Nanobody substitutions against a plasmid stabilization protein

The target is a plasmid stabilization protein from Campylobacterota, possibly just one domain of it: MYHLKLSSKARKFIVKRTPKEQVKLIAIFEALQENPYNNTLDTKPMKGVTTNHYRLRFGKYRFIYEVIDNELLIFVEDGDSRGDIYKK

The starting nanobody, numbered sequentially along its chain: QVQLVESGGGLVQPRGSLRLSCAASGFDDNILRMSWYRQAPGKEREMVSTIIIFGNVTNYSDSVKGRFTISRDNAKNTVYLHMNSLKPEDTAVYYCNAAGSVSRPWGQGTQVTVSS

Folding the sequences together gives this model.
């Protein structure tokens, strides 16, 4: 099971979604915690990157996630950074 | 890892009330939702209620809507299930789960028995 970290922007974005969207997103993130390489999700590796970076698509919205050791880091695709994950 | 302990079950009369507690013994950012499930004898474990922790979105099975309320005490990392207007059909062992995944170990649960 991977240790999930959401960026501050990702958390704020999720809480502004409808209740149905929040339930769907949380289920997707829980599936990634169990297996970040799950091929039944709308995800794909990011091109031009040799690390474990992936893009997750949810409707018209996009998240980026990284798989490093036992950690799963989730960002909003635009305007986000790793630094925001390790802030409160 | 987060450890969950259920409590608050007991014997209650029809139309009675109970409050179940699910206490978390640890914190981390992994906890995205907490859920109550129940299992009656001879039946499969079924979802009762779910709360998304940081969004406070709640959901209920049709059989308990309007009678049960899930809530969270942010300060104590504790989730409650307030059960009102209890029926004999609510008799079951009640379990909580932090990840919504059946692959995590289930505790012993807490027995709720509704009978006259």
């Amino acid at each position: 099971m991977y240790h999930l970290k959401l960026s501050s922007k990702a958390r704020k974005f999720i809480v502004k979604r409808t209740p149905k969207e929040q339930v769907k997103l949380i289920a997707i993130f829980e599936a990634l915690q169990e297996n970040p390489y799950n091929n039944t999700l709308d995800t794909k590796p990011m091109k031009g990157v040799t690390t474990n970076h992936y893009r997750l698509r949810f409707g018209k919205y996009r998240f980026i996630y990284e798989v490093i050791d036992n950690e799963l880091l989730i960002f909003v695709e635009d305007g986000d950074s790793r630094g925001d994950i390790y802030k409160k | 890892q987060v450890q969950l302990v259920e409590s608050g079950g007991g014997l209650v009369q029809p139309r009675g009330s109970l409050r179940l507690s699910c206490a978390a013994s640890g914190f981390d950012d992994n906890i995205l939702r907490m859920s109550w499930y129940r299992q009656a004898p001879g039946k499969e474990r079924e979802m009762v209620s779910t709360i998304i922790i940081f969004g406070n979105v709640t959901n209920y099975s049709d059989s308990v809507k309007g009678r049960f309320t899930i809530s969270r005490d942010n300060a104590k990392n504790t989730v409650y299930l307030h059960m009102n207007s209890l029926k004999p059909e609510d008799t079951a062992v009640y379990y909580c789960n932090a990840a919504g995944s059946v692959s995590r170990p289930w505790g012993q649960g807490t027995q709720v028995t509704v009978s006259s």

All structures and binding outcomes here are computer predictions rather than measurements.

1. What happens on changing the nanobody's asparagine 30 to serine, in CDR1? Prediction: the substitution is harmless, with no gain. Serine keeps a hydrogen bond to the backbone of target Leu4 and gives up contact with target His3. Its own backbone bonds to target Gln33, which may offset the loss.

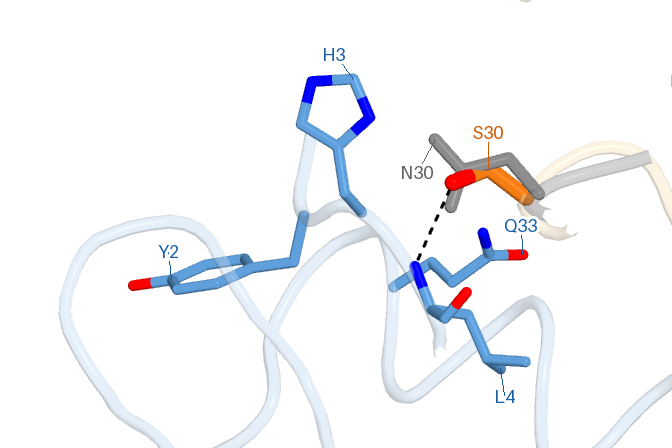
Asparagine 30 to serine near target His3, Leu4 and Gln33, with the old side chain gray, the new one orange and target residues blue. In every panel, a dashed line is a polar contact in that particular model; the text goes by what most predictions agree on, which may be fewer bonds.

2. What about asparagine 30 to glycine, arginine 33 to lysine and isoleucine 52 to serine together? Prediction: this variant binds more weakly. The original residues touch target His3, Glu30 and Val23, among others. The model cannot place the variant reliably, and no single substitution can be blamed.

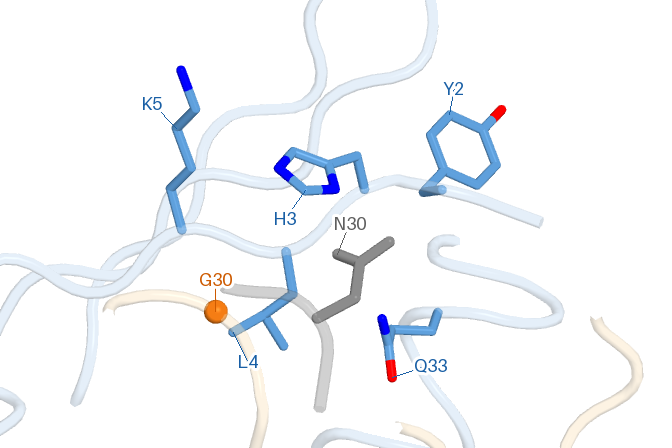
Asparagine 30 to glycine near target His3, Leu4 and Gln33.

3. How does leucine 32 to glycine, in CDR1, fare? Prediction: it is harmful. Leucine rests against target Leu4 and Ile26, while the glycine variant finds no convincing binding position. Removing the side chain probably sacrifices hydrophobic contact and may loosen the loop.

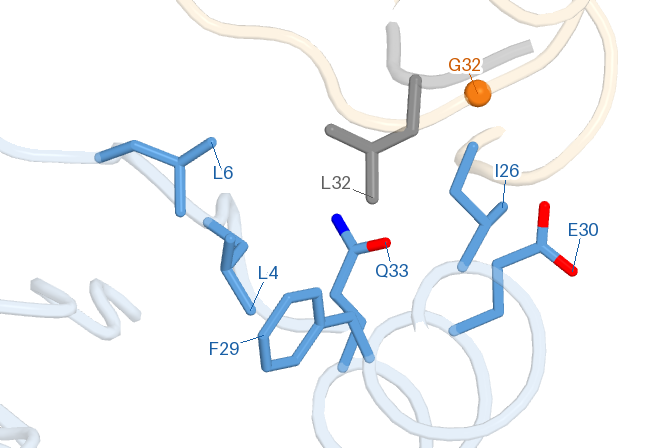
Leucine 32 to glycine near target Leu4, Ile26 and Phe29.

4. What does arginine 104 to proline do in CDR3? Prediction: binding is essentially unchanged. Arginine touches target Met1, whereas proline makes no lasting contact. Gains and losses elsewhere seem to cancel, so the starting design apparently depends little on this arginine.

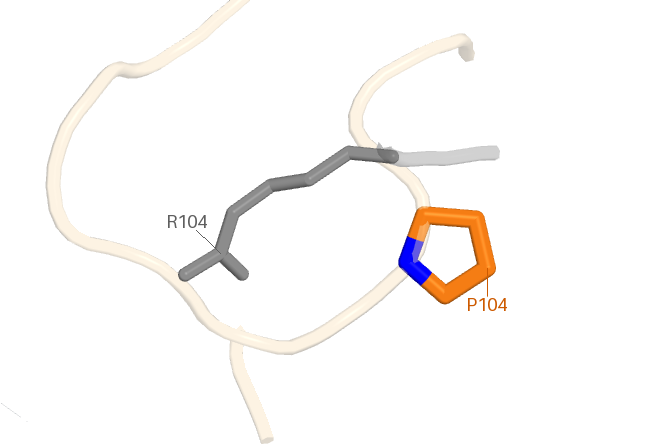
Arginine 104 to proline, with the old binder laid onto the new pose.

5. What comes of phenylalanine 27 to histidine, aspartate 29 to tyrosine and phenylalanine 54 to isoleucine? Prediction: the variant binds more tightly and becomes the working design. Position 27 has no stable target contact either way. The binder's Tyr29 trades a salt bridge with target Arg11 for packing against target His3. In CDR2, Ile54 touches target Arg11 and Ile14, where phenylalanine reached Leu6, Ile14, Val15 and Ile26. The credit cannot be divided among the three.

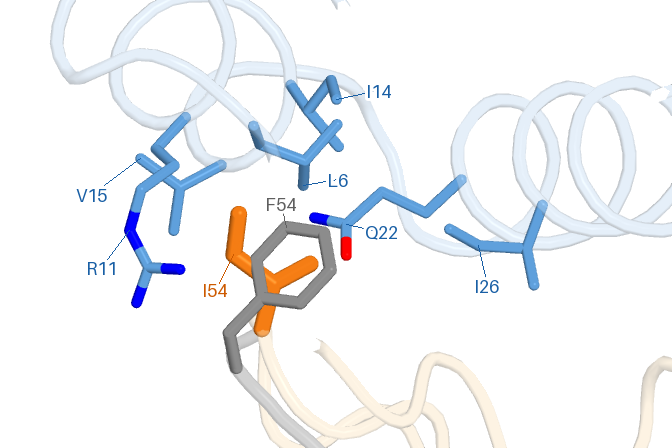
Phenylalanine 54 to isoleucine near target Leu6, Arg11, Ile14 and Val15.

6. What is the effect of glycine 55 to serine, in CDR2? Prediction: it is helpful, and is carried forward. Glycine only grazes target Val15 and Gln22; serine packs against the first and hydrogen-bonds to the second. The binder's Ile54 also gains contact with target Leu6 and Val15, suggesting a better-seated loop, although its Asn30 loses hydrogen bonds to the target backbone.

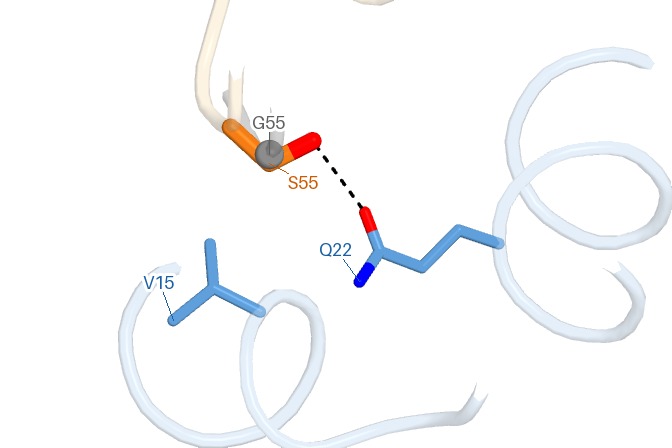
Glycine 55 to serine beside target Val15 and Gln22.

7. How does asparagine 30 to serine behave in this background? Prediction: the variant binds more tightly, so serine stays. Asparagine now offers only a backbone hydrogen bond to target Gln33. Serine keeps it, packs against target Leu4 and bonds to that strand's backbone. In variant 1, asparagine already made the Leu4 bond, which may be why the swap brought nothing then.

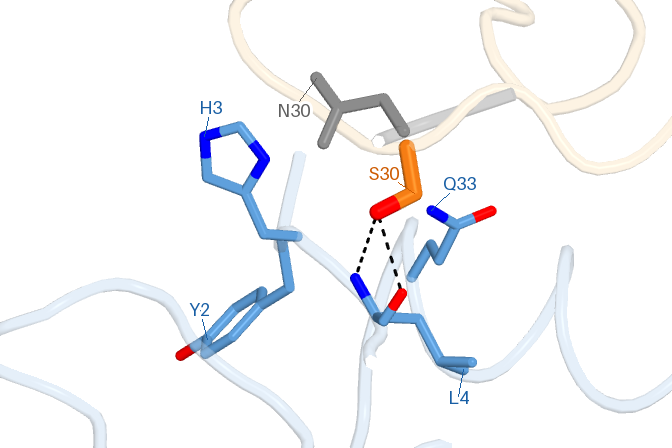
Asparagine 30 to serine near target His3, Leu4 and Gln33.

8. What follows from arginine 33 to tyrosine, in CDR1? Prediction: much weaker binding. Tyrosine still touches target Ile26 and Glu30, and adds contact with target Leu4 and a hydrogen bond to target Gln33. However, the salt bridge to Glu30 disappears and the nanobody shifts. The new contacts probably cannot replace the charge pair.

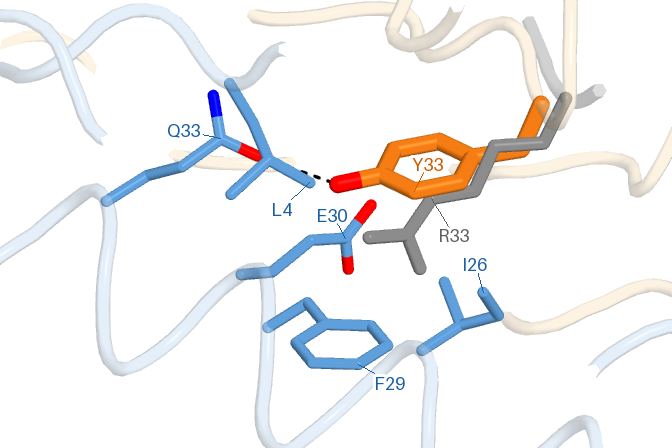
Arginine 33 to tyrosine near target Ile26, Glu30 and Gln33, with the old binder laid onto the new pose.

9. And isoleucine 54 to alanine? Prediction: this is very harmful. Isoleucine lies against target Leu6, Ile14 and Val15, while alanine merely brushes Val15. A methyl group seems too small to cover this hydrophobic patch.

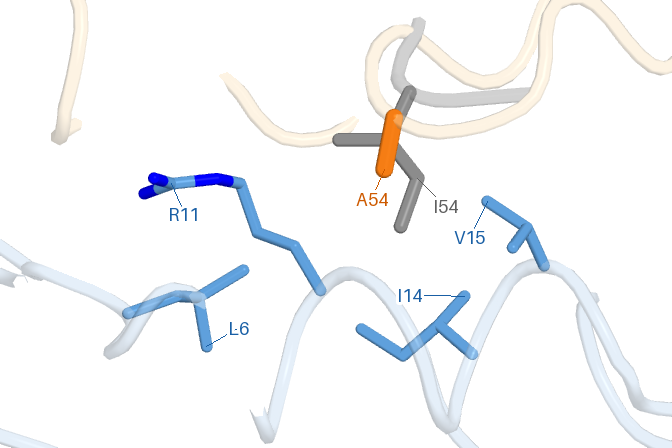
Isoleucine 54 to alanine near target Leu6, Ile14 and Val15.

10. Where does isoleucine 52 to leucine, in CDR2, lead? Prediction: the variant binds far more weakly. Isoleucine fits against Gln22, Val23 and Ile26 on a target helix; with leucine, no dependable arrangement emerges. The two are isomers, so branching close to the backbone may be what matters.

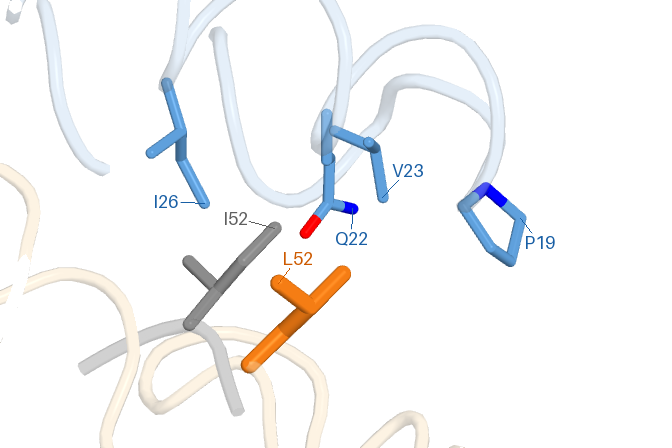
Isoleucine 52 to leucine near target Gln22, Val23 and Ile26.

11. What if we combine arginine 33 to histidine, isoleucine 54 to valine and valine 102 to proline? Prediction: binding is much weaker. Histidine makes a hydrogen bond to target Glu30 in place of the salt bridge. The binder's Val54 touches target Leu6 and Arg11 but loses Ile14 and Val15, and its Pro102 in CDR3 just skims target Glu34. The losses at 33 and 54 echo variants 8 and 9, though neither is isolated here.

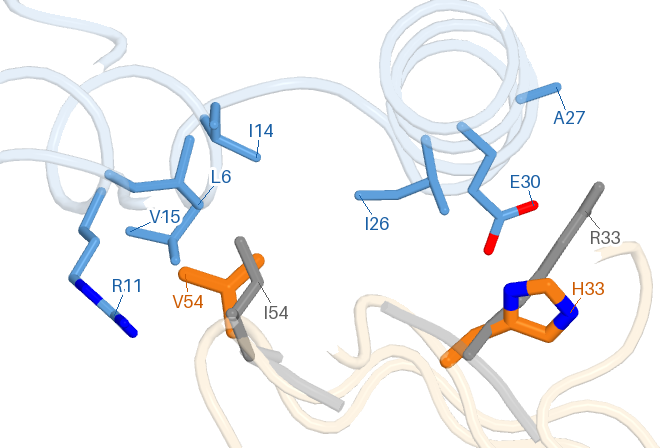
Isoleucine 54 to valine and arginine 33 to histidine near target Leu6, Ile14, Val15 and Glu30.

12. What does glycine 100 to alanine bring to CDR3? Prediction: it is harmful. Glycine lightly touches target Glu30 and Gln33. Alanine gains a backbone hydrogen bond to that glutamine, but the binder's Ser30 loses its bond to target Leu4. The extra methyl may disturb how the loops sit, though the contacts leave this unclear.

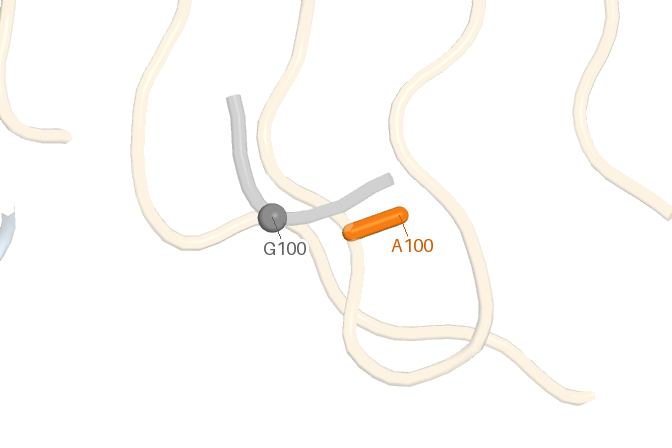
Glycine 100 to alanine, with the old binder laid onto the new pose.

13. How about leucine 32 to asparagine? Prediction: the variant binds more weakly. In the working design, leucine nestles among target Ile26, Phe29, Glu30 and Gln33, and asparagine retains only Ile26. A polar amide probably suits this partly hydrophobic surface poorly.

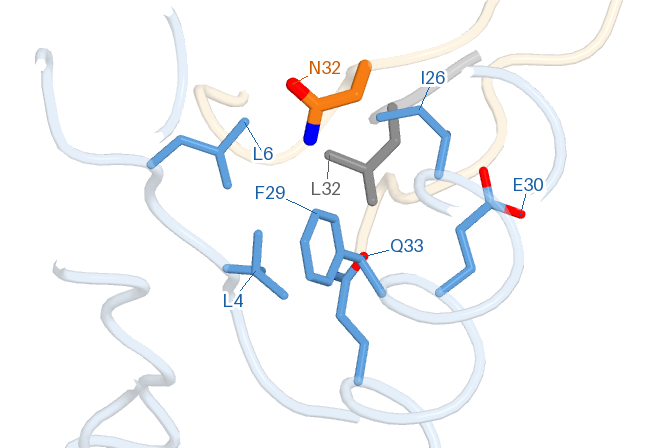
Leucine 32 to asparagine near target Ile26, Phe29, Glu30 and Gln33.

14. What results from aspartate 28 to leucine, serine 30 to arginine and isoleucine 52 to threonine? Prediction: the combination is very harmful. The original residues engage target His3, Leu4 and the helix around Val23, and the variant's placement is uncertain. Variant 10 makes position 52 a suspect, but the other substitutions could contribute.

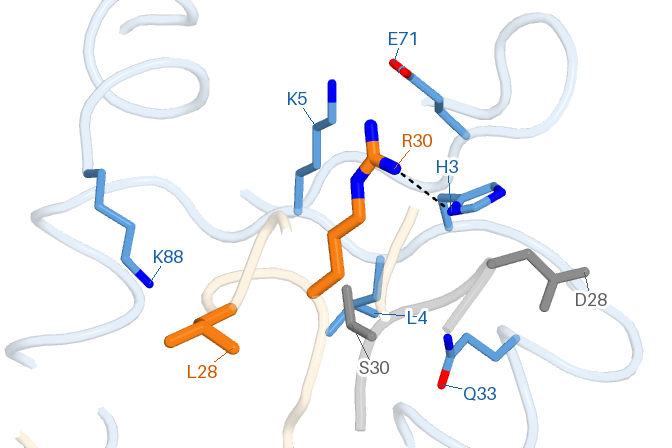
Serine 30 to arginine and aspartate 28 to leucine near target His3, Leu4 and Lys5.

15. What difference does serine 30 to threonine make? Prediction: it is harmless but no better, so serine remains. Threonine preserves the hydrogen bonds with target Leu4 and Gln33 and adds contact with target His3. There seems to be room for its methyl group, but little reward.

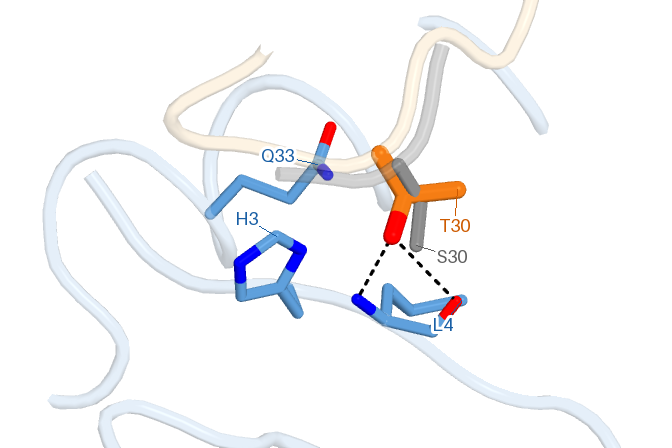
Serine 30 to threonine beside target His3, Leu4 and Gln33.

16. How do leucine 32 to isoleucine, alanine 99 to glycine and valine 102 to leucine perform together? Prediction: they bind more weakly. The binder's Ile32 keeps target Ile26 and Glu30 but loses Phe29 and Gln33, and its Ser30 stops bonding to target Leu4. Contacts at 99 and 102 stay faint or absent, which points tentatively to position 32.

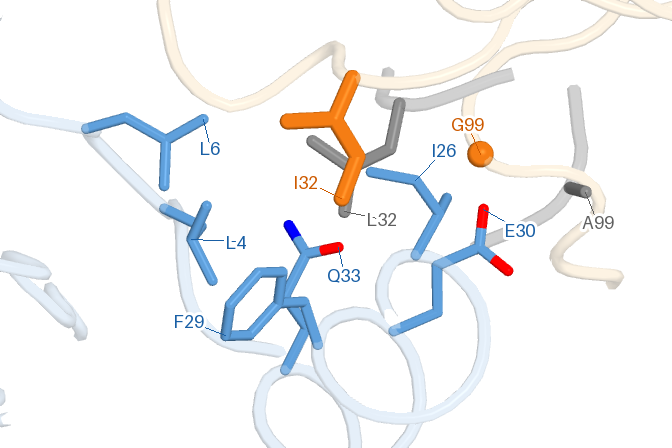
Leucine 32 to isoleucine and alanine 99 to glycine near target Ile26, Phe29, Glu30 and Gln33.

17. What of aspartate 28 to threonine, tyrosine 29 to aspartate and serine 30 to asparagine? Prediction: the set is harmful. Position 28 loses its backbone hydrogen bond to target His3, and position 29 no longer covers target Met1 and His3. Asparagine reaches His3 but lets go of target Leu4 and Gln33. A looser hold on the target's N-terminal stretch may be responsible.

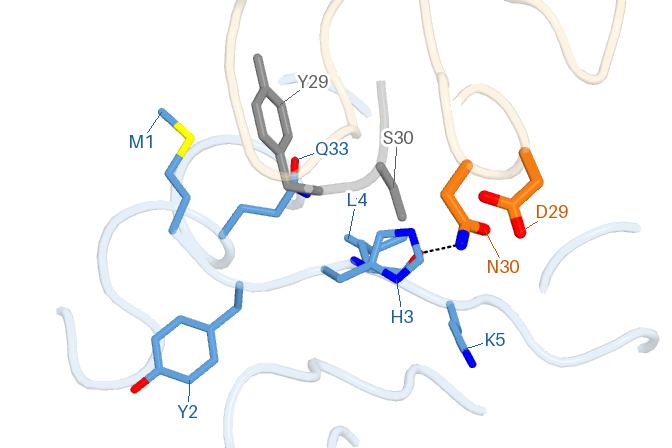
Serine 30 to asparagine and tyrosine 29 to aspartate near target Met1, His3 and Leu4.

18. What happens with aspartate 28 to threonine, serine 30 to tyrosine and alanine 99 to glycine? Prediction: the variant binds more tightly and is the new working design. The binder's Tyr30 leaves target Leu4 to spread across Met1, Tyr2 and His3, keeping its backbone bond to target Gln33. Its Thr28 has no persistent contact, Gly99 hardly meets the target, and Arg104 gains a hydrogen bond to target Gln33. The ring's broad contact plausibly helps, but it is not tested alone.

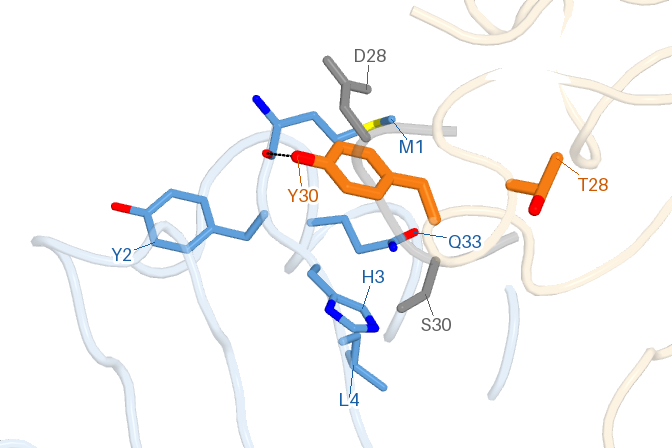
Serine 30 to tyrosine and aspartate 28 to threonine near target Met1, Tyr2 and His3.

19. What does tyrosine 30 to methionine do? Prediction: binding stays about level, and tyrosine is retained. Methionine loses target Tyr2 but keeps Met1, His3 and the backbone bond to Gln33, while the binder's Arg104 also reaches target Met1. An aromatic ring appears unnecessary here.

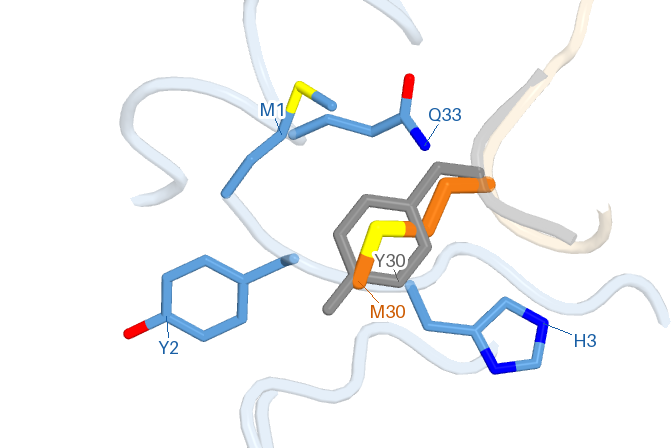
Tyrosine 30 to methionine near target Met1, Tyr2 and His3.

Variant 18 is the best design overall, with a confidently modelled interface and far tighter predicted binding than the start: QVQLVESGGGLVQPRGSLRLSCAASGHTYYILRMSWYRQAPGKEREMVSTIIIISNVTNYSDSVKGRFTISRDNAKNTVYLHMNSLKPEDTAVYYCNAGGSVSRPWGQGTQVTVSS

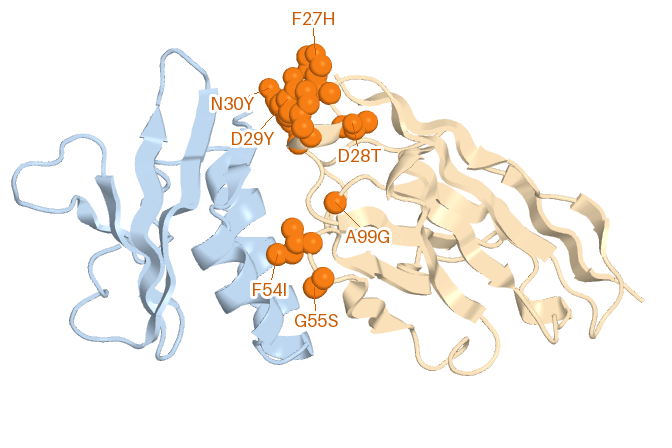
The final complex, with the target pale blue, the binder pale orange and side chains that differ from the start as orange spheres.

The predictions favor well-fitted hydrophobic side chains on the binder: Leu32 against target Phe29 and Gln33, Ile52 against target Gln22, Val23 and Ile26, and Ile54 over target Leu6, Ile14 and Val15. They also favor the binder's Arg33 pairing its charge with target Glu30, and its Ser55 offering a hydroxyl to target Gln22.

Along the target's N-terminus, the best designs carry tyrosine at binder position 29 and tyrosine or methionine at 30. The binder's Arg104 ends up bonding to target Glu30, Gln33 and Glu34, though its value in that setting is untested.

The predictions argue against shrinking binder position 32 or 54, making 32 polar, removing the charge at 33 or enlarging Gly100. At position 52, even leucine is a poor stand-in for isoleucine.